# Mutating a nanobody against a cyanobacterial Hfq-related protein

The target was an Hfq-related domain-containing protein from Cyanobacteriota, and the sequence used may be just one domain of it. The binding site lay mainly on β-strands, with loops at their edges.

Target sequence: MYKMLTEFDTSLPSIKQVQKLIQENTQIELKLITGDVIAGKVLWQDLQCFCIMSEDNQKTTVWKQAIAFLKVGE

The binder was a 122-residue nanobody, numbered here sequentially along its chain rather than by an antibody scheme.

Starting sequence: QVQLQESGGGLVQAGGSLRLSCAASGTDISKRPHGWYRQAPGKERELVASIAPLNTTDYADSVKGRFTISRDNAKNTVYLQMNSLKPEDTAVYYCAVSKTYVISPNGPYSYWGQGTQVTVSS

Predicted starting complex, target first:
């Protein structure tokens, strides 16, 4: 069984960055490896996923391995 | 309620330039991703350029360096500057505004304009 997805390491700089984005309700954009661009705010994260809330309160769950980059507003 | 009106298309010689405009009403262009798509006869619609609220821009490989997407939030208008046009750029160009705050290379979850014809002659 894989064990690499059983714990969430909050010491990682990337995890800390996203925790701050969630706390501050910061606008972001995600570029996916599929070519899609998603605009919104990170509502929550876990080991594998971000949940992105759009301005109209719709939620999209994005698997982290599909992300090419995250762009931060402000 | 959301309406998009494209303008600026036409016939142009290869190597020429055109600027397309997409005037929007019923939506605030500063809040949503926008795209320009094109469709030539017998081909699938393809994303040419997109711009998102924080200015993430994308271009199809075939137009990089020649086309520039931009917007004027005060006029609620999105532009596509097309330089160094080639016969291969001949297509109907459509402005799109994302319904879902996601803009996709092949995804149609958008409000669409009527299209404007661009014809590039050799």
């Amino acid at each position: 069984m894989y064990k690499m997805l059983t714990e969430f390491d909050t010491s990682l700089p990337s995890i800390k960055q996203v925790q701050k984005l969630i706390q501050e309700n910061t606008q972001i954009e995600l570029k996916l490896i599929t070519g899609d661009v998603i605009a919104g705010k990170v509502l929550w994260q876990d080991l594998q996923c971000f949940c992105i809330m759009s301005e109209d309160n719709q939620k999209t769950t994005v698997w982290k391995q599909a992300i090419a980059f995250l762009k931060v507003g402000e | 309620q959301v309406q998009l009106q494209e303008s600026g298309g036409g016939l142009v010689q290869a190597g020429g330039s055109l600027r397309l405009s997409c005037a929007a009403s019923g939506t605030d262009i500063s809040k949503r991703p926008h795209g320009w798509y094109r469709q030539a006869p017998g081909k699938e619609r393809e994303l040419v350029a997109s711009i998102a609220p924080l200015n993430t821009t994308d271009y199809a490989d075939s137009v990089k360096g020649r086309f520039t997407i931009s917007r004027d939030n005060a006029k609620n208008t999105v532009y596509l500057q097309m330089n160094s046009l080639k016969p291969e750029d001949t297509a109907v160009y459509y402005c799109a505004v994302s319904k879902t705050y996601v803009i996709s290379p092949n995804g149609p979850y958008s409000y669409w304009g009527q299209g404007t014809q661009v014809t590039v002659s050799s």

All structures, and every gain, loss or lack of change described here, were computed rather than measured.

At the start, the binder's CDR2 loop lay against target Q27 to E29, with binder D58 forming a salt bridge to target K31. CDR3 ran beside target G35 to A39, pairing backbone to backbone with V37 and A39, and reached the acidic target residues E55 and D56. Each variant was made from the running best, initially this design, and compared with it.

## L54V + V102W

This pair was predicted to diminish binding. Binder L54 had nestled among target Q27, I28, E29 and G73, while binder V102 had rested on D36 and I38. Valine shortens the first side chain and tryptophan greatly enlarges the second. The variant could not be placed reliably on the target, and neither mutation could be singled out.

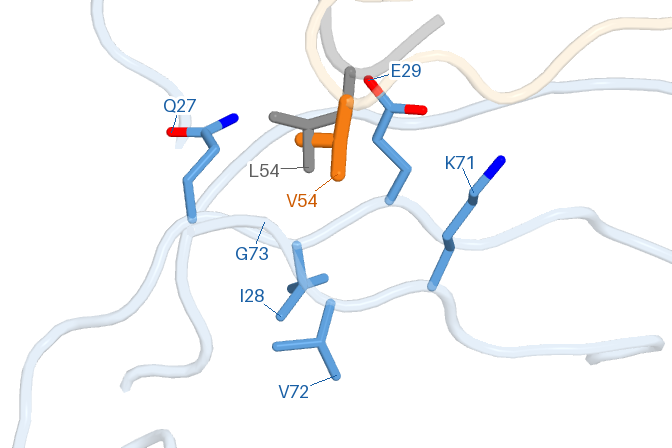
L54V near target Q27, I28, E29 and K71 to G73, with the old side chain gray, the new one orange and target residues blue. The close-ups each come from a single predicted structure, whose polar contacts are dashed; some don't hold up in repeat predictions, and the text doesn't count them.

## S104L + P105L

Predicted affinity fell with these leucines. Binder S104 had hydrogen-bonded to target D36, and binder P105 had sat against G35. Leucine has no hydroxyl for that bond and lacks proline's rigidity. Either loss might matter, but the modelled complex was too uncertain to tell.

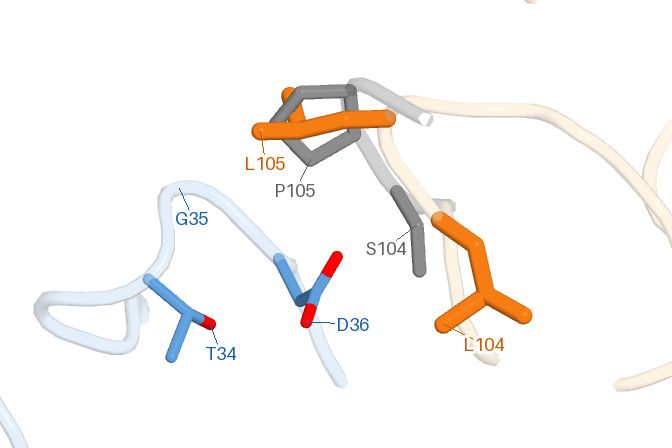
S104L + P105L beside target T34, G35 and D36.

## L54K + S104D

This variant was a poorer predicted binder. Lysine put a charge where binder L54 had packed, and aspartate put a negative group where binder S104 had bonded to the likewise negative target D36. Both are plausible liabilities, though no dependable arrangement emerged to test them.

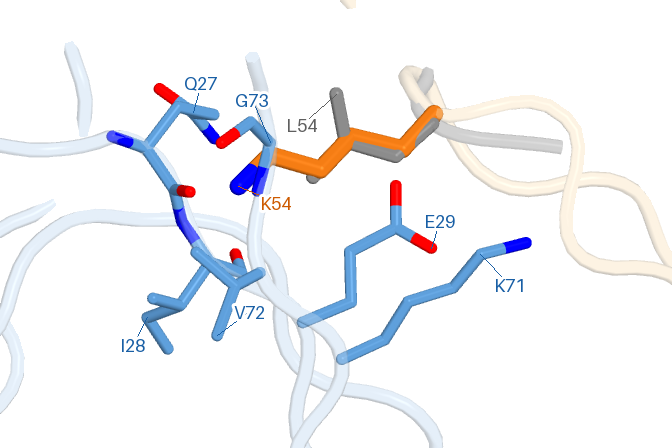
L54K, laid onto the earlier design's pose, near target Q27, I28, E29 and K71 to G73.

## L54N

This single mutation was predicted to be harmful, and its position on the target was unresolved. Binder L54 had made backbone hydrogen bonds to target E29 and K71, which asparagine could in principle keep. The loss therefore suggests a need for leucine's nonpolar reach, consistent with the valine and lysine variants. The starting design remained the running best.

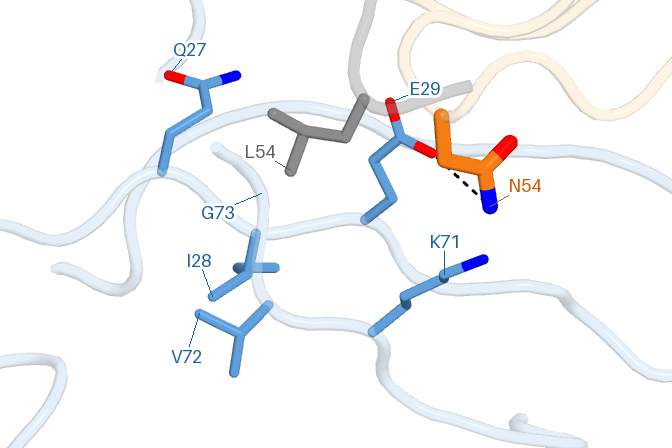
L54N near target Q27, I28, E29 and K71 to G73.

## P105T

Predicted affinity decreased with threonine here. Binder P105 had lain against target G35, and the variant gave no trustworthy contacts to compare. Because glycine has no side chain, the proline ring may have fitted snugly against the target backbone while also stiffening CDR3.

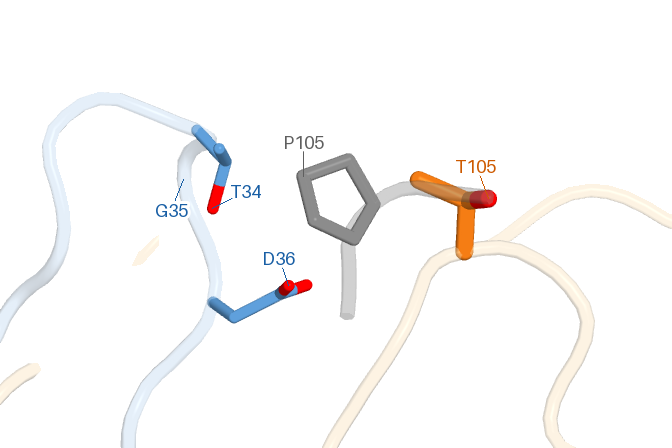
P105T beside target T34, G35 and D36.

## D58N + I103N

Together these were predicted to be harmless, with no real gain, and were not kept. Binder N58 traded the salt bridge with target K31 for hydrogen bonds to K31 and the G35 backbone. Binder N103 lost its packing and backbone pairing with V37, merely grazing G35 and D36. Binder Y101 also left D56, and P105 left G35. The new bonds may have compensated, but the contacts do not fully explain the tie.

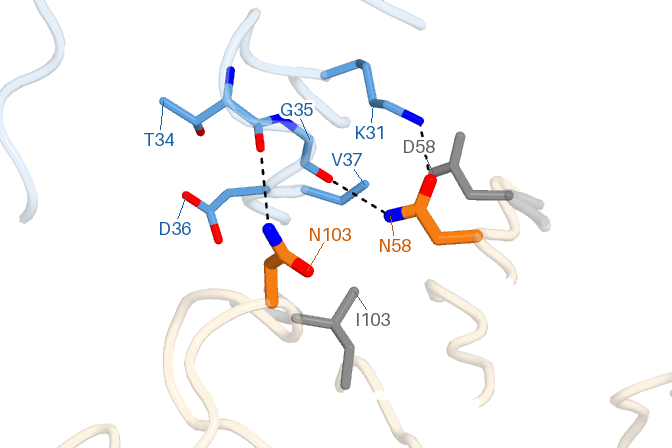
D58N + I103N near target K31 and T34 to V37.

## Y101G

Removing this side chain was predicted to boost binding, and the variant became the running best. Binder Y101 had lain across target S54, E55 and D56. Glycine gave up those contacts but kept the backbone bond to A39.

In CDR1, binder K31 now touched target E55, and binder R32 formed a salt bridge with D56. Binder L54 also reached V72, although I103 lost its packing on V37. The tyrosine had probably kept the basic CDR1 residues away from this acidic loop.

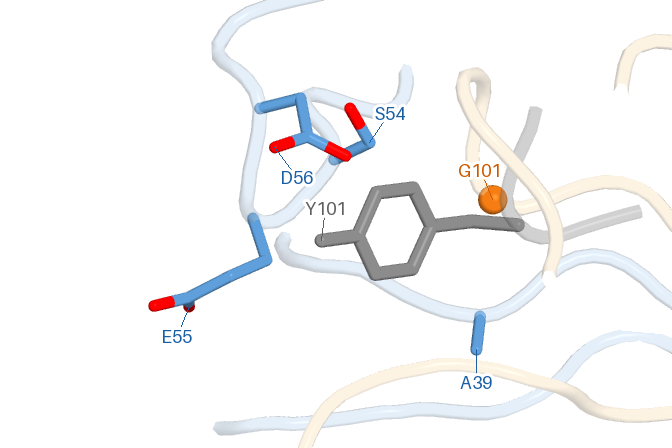
Y101G near target A39, S54, E55 and D56.

## P53V + V102I

Predicted affinity rose, and both mutations joined the running best. Binder V53 kept proline's contact with target A39 and added packing on Q27 and a backbone hydrogen bond to E29. Unlike proline, valine has a backbone NH to donate. Binder I102 stayed on I38 and stretched to T60, while I103 regained its packing on V37. Either mutation, or both, could have supplied the gain.

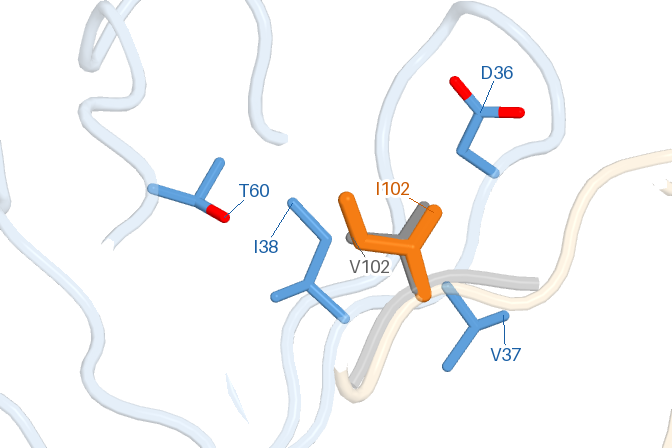
V102I near target D36, V37, I38 and T60.

## K31R + P33M

These CDR1 mutations made a poorer predicted binder. Binder R31 preserved lysine's salt bridge with target E55. Binder M33 spread from A39 onto V37 and I38, and T56 gained a hydrogen bond to K71. However, binder R32 lost its packing on E55, as did I103 on V37. Methionine may have crowded its neighbours, though it was not tested alone.

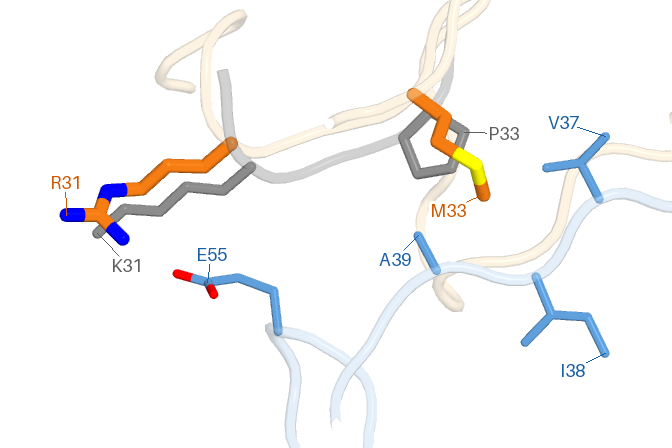
K31R + P33M near target V37, I38, A39 and E55.

## A52N

Predicted affinity fell sharply. The small methyl group of binder A52 had sat against target E29, and with asparagine no convincing complex was obtained. There was probably too little room for a larger, polar side chain where CDR2 met the strand.

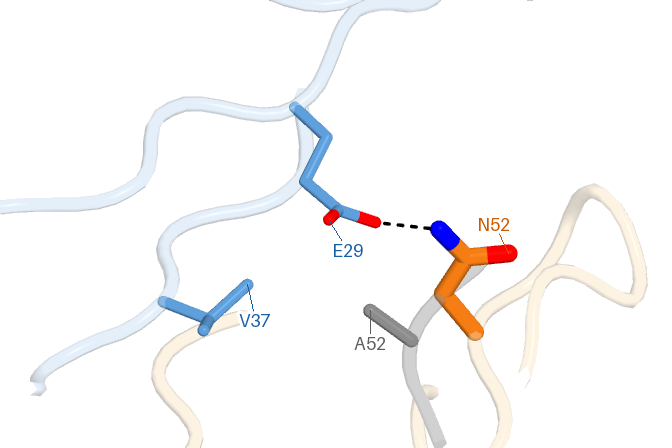
A52N beside target E29 and V37.

## R32N + I103T

This combination was predicted to be very harmful. Binder N32, shorter and uncharged, lost the salt bridge with target D56 and only brushed E55. Binder K31 lost its bridge to E55 too. Binder T103 kept the backbone pairing with V37 but not the packing.

Binder P33 and T100 also came away from A39 and Q58, respectively. New contacts from binder T56 and K99 did not make up the difference. Weaker charge pairing is a likely contributor, but it cannot be separated from the change at 103.

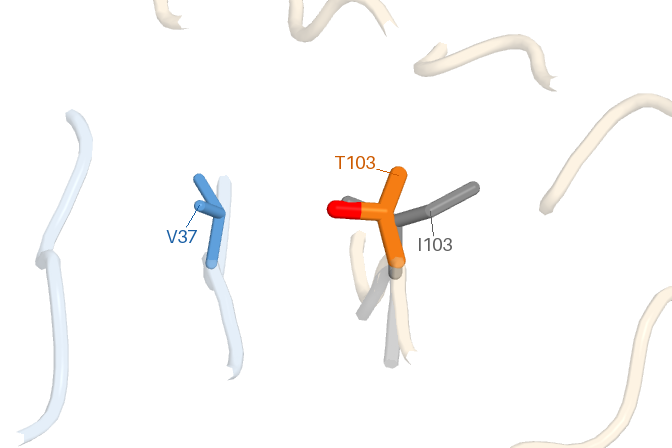
I103T beside target V37.

## P105T, on the updated running best

Threonine was again predicted to diminish binding. Binder T105 left target G35 and made only glancing contact with D36. The bond from binder S104 to D36 disappeared, along with I103 packing on V37 and the salt bridge from binder K31 to E55. This spread of losses suggests that proline held the surrounding loop in place.

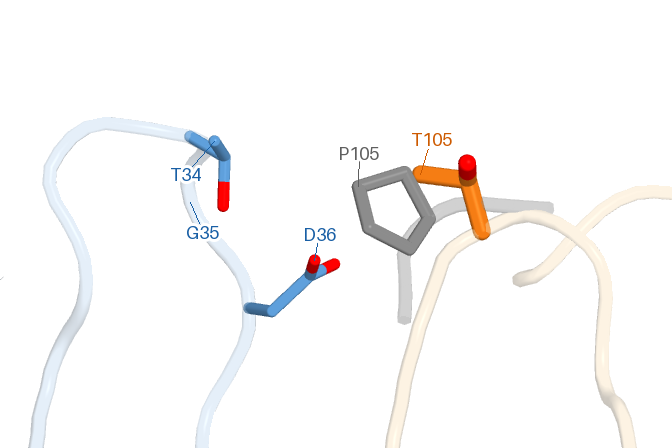
P105T in the updated design, beside target T34, G35 and D36.

## R32K + S104Y

Predicted affinity decreased steeply, leaving no reliable model of the interface. Lysine keeps the charge of binder R32 but offers less reach and fewer hydrogen-bond donors to target D56. Tyrosine keeps a hydroxyl but holds it much farther out than binder S104, which had bonded to D36. Either mismatch could have been responsible.

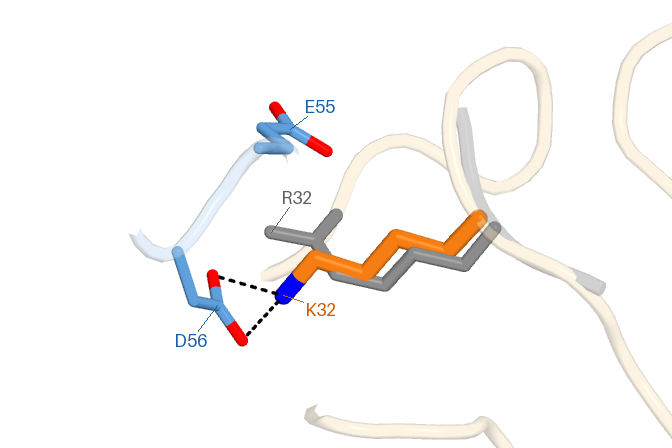
R32K near target E55 and D56.

## V53F

Phenylalanine was predicted to diminish binding greatly, and the binder's placement became uncertain. Binder V53 had fitted against target Q27 and A39. A space that accommodated proline and valine was probably too tight for an aromatic ring.

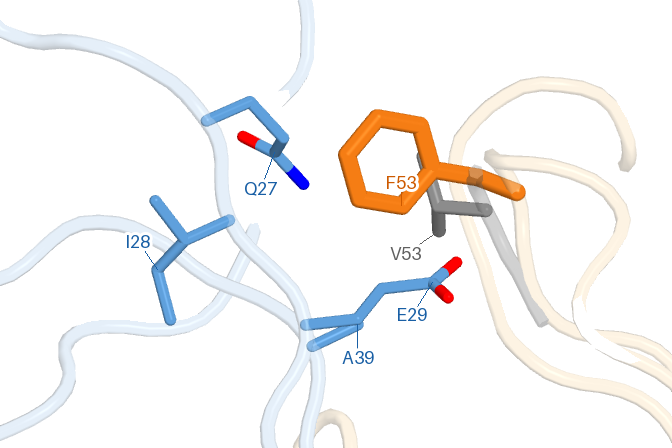
V53F near target Q27, I28, E29 and A39.

## T100G

This mutation was predicted to be helpful and entered the running best. Binder T100 had leaned on target Q58, whereas G100 made a backbone hydrogen bond to D56. Binder R32 added packing on D56, although binder K31 lost its salt bridge with E55. Glycine's small size and flexibility probably let CDR3 approach D56 more closely.

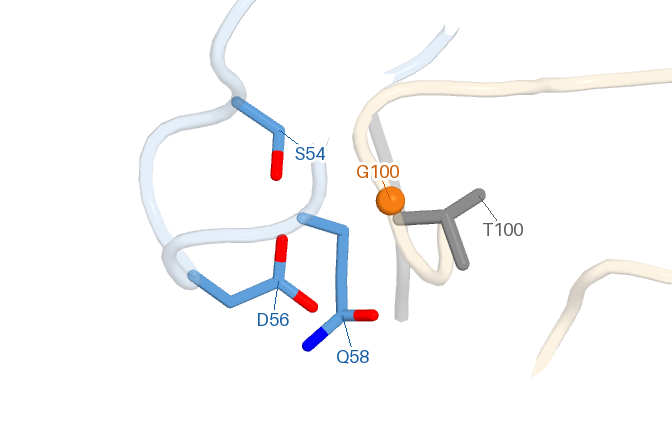
T100G near target S54, D56 and Q58.

## G100N + I102L

The result was a much poorer predicted binder. Binder N100 touched target Q58, as threonine had, and lost the backbone bond to D56. Binder L102 stayed on I38 and added D36. Elsewhere, binder R32 lost its packing on D56, and T56 lost its backbone bond to E29. This fits a preference for glycine at 100, though leucine may have contributed.

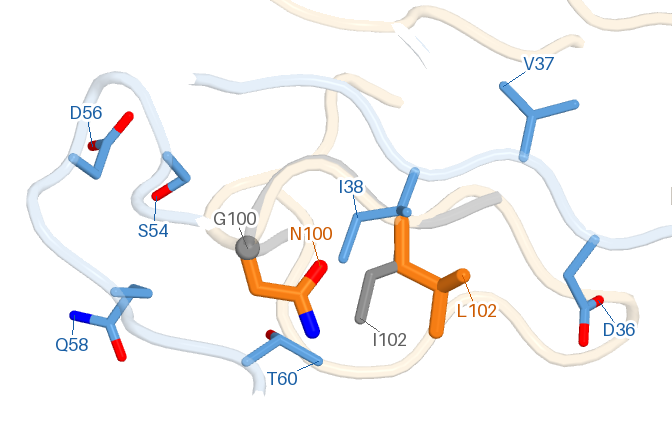
G100N + I102L near target D36 to I38, S54, D56, Q58 and T60.

## D58Y + G101Y

Predicted affinity fell a long way, and no credible bound arrangement was found. Tyrosine at binder 58 removed the charge that had paired with target K31. At binder 101 it restored the bulk whose removal had helped earlier. The starting design had accommodated Y101, so the size of the drop may reflect D58Y or the since-altered loops.

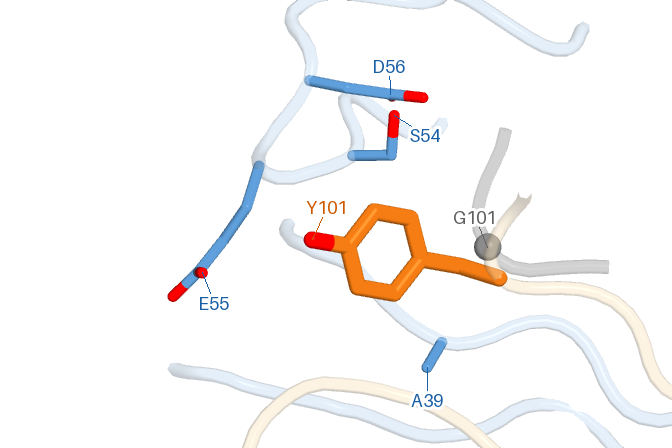
G101Y near target A39, S54, E55 and D56.

## G100A + S104D

These mutations were predicted to be strongly harmful. Binder A100 touched target Q58 instead of bonding to D56, echoing threonine and asparagine. Binder D104 made no stable target contact, plausibly because D36 repelled it. Binder R32 lost its packing on D56, P105 left G35, and T56 lost its backbone bond to E29. The blame could not be divided between the mutations.

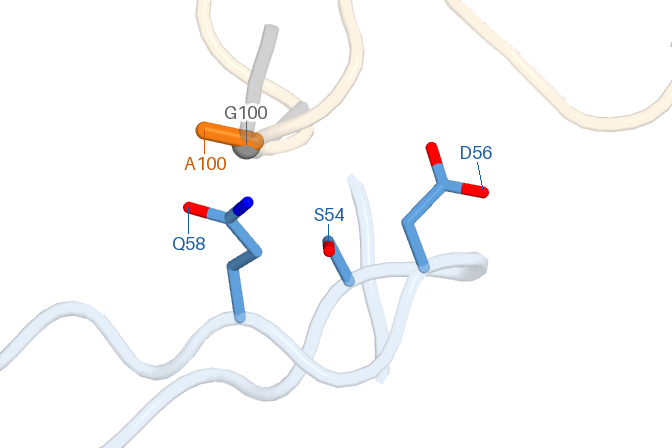
G100A near target S54, D56 and Q58.

## The overall best design

The best design carried P53V + T100G + Y101G + V102I. It was a far better predicted binder than the start, and its interface was modelled with confidence.

Final sequence: QVQLQESGGGLVQAGGSLRLSCAASGTDISKRPHGWYRQAPGKERELVASIAVLNTTDYADSVKGRFTISRDNAKNTVYLQMNSLKPEDTAVYYCAVSKGGIISPNGPYSYWGQGTQVTVSS

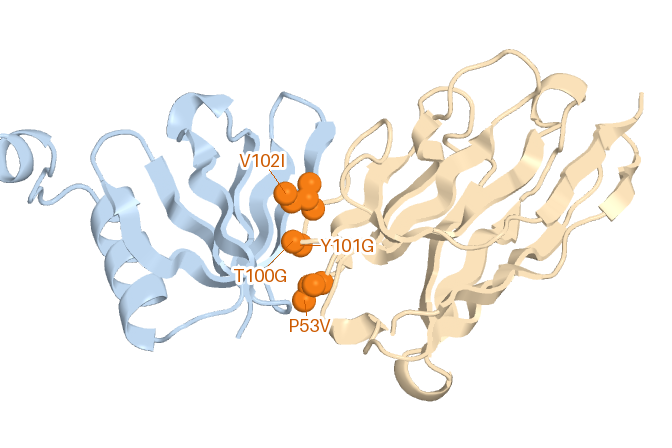
The final complex, with the target pale blue, the binder pale orange and side chains that differ from the start as orange spheres.

## What this target wants from a binder

In CDR2, the predictions favor close backbone contact with target E29, supported by a small A52, a compact V53 and a nonpolar L54 reaching toward I28 and V72. Binder T56 added hydrogen bonding to E29. Binder D58 paired with target K31, though asparagine was tolerated alongside I103N.

In CDR3, they favor backbone pairing with target V37 and A39, a medium-sized hydrophobic residue at 102 against I38, a small hydroxyl at 104 for D36, and proline at 105 against G35. Near target E55 and D56, they favor glycines at binder 100 and 101, which appear to make room for basic CDR1 residues, especially R32.

The predictions argue against bulk at binder 52, 53, 100 or 101, a polar residue at 54, and replacing P105. Less certainly, because these came in pairs, they discourage changing R32 or placing an acid beside target D36.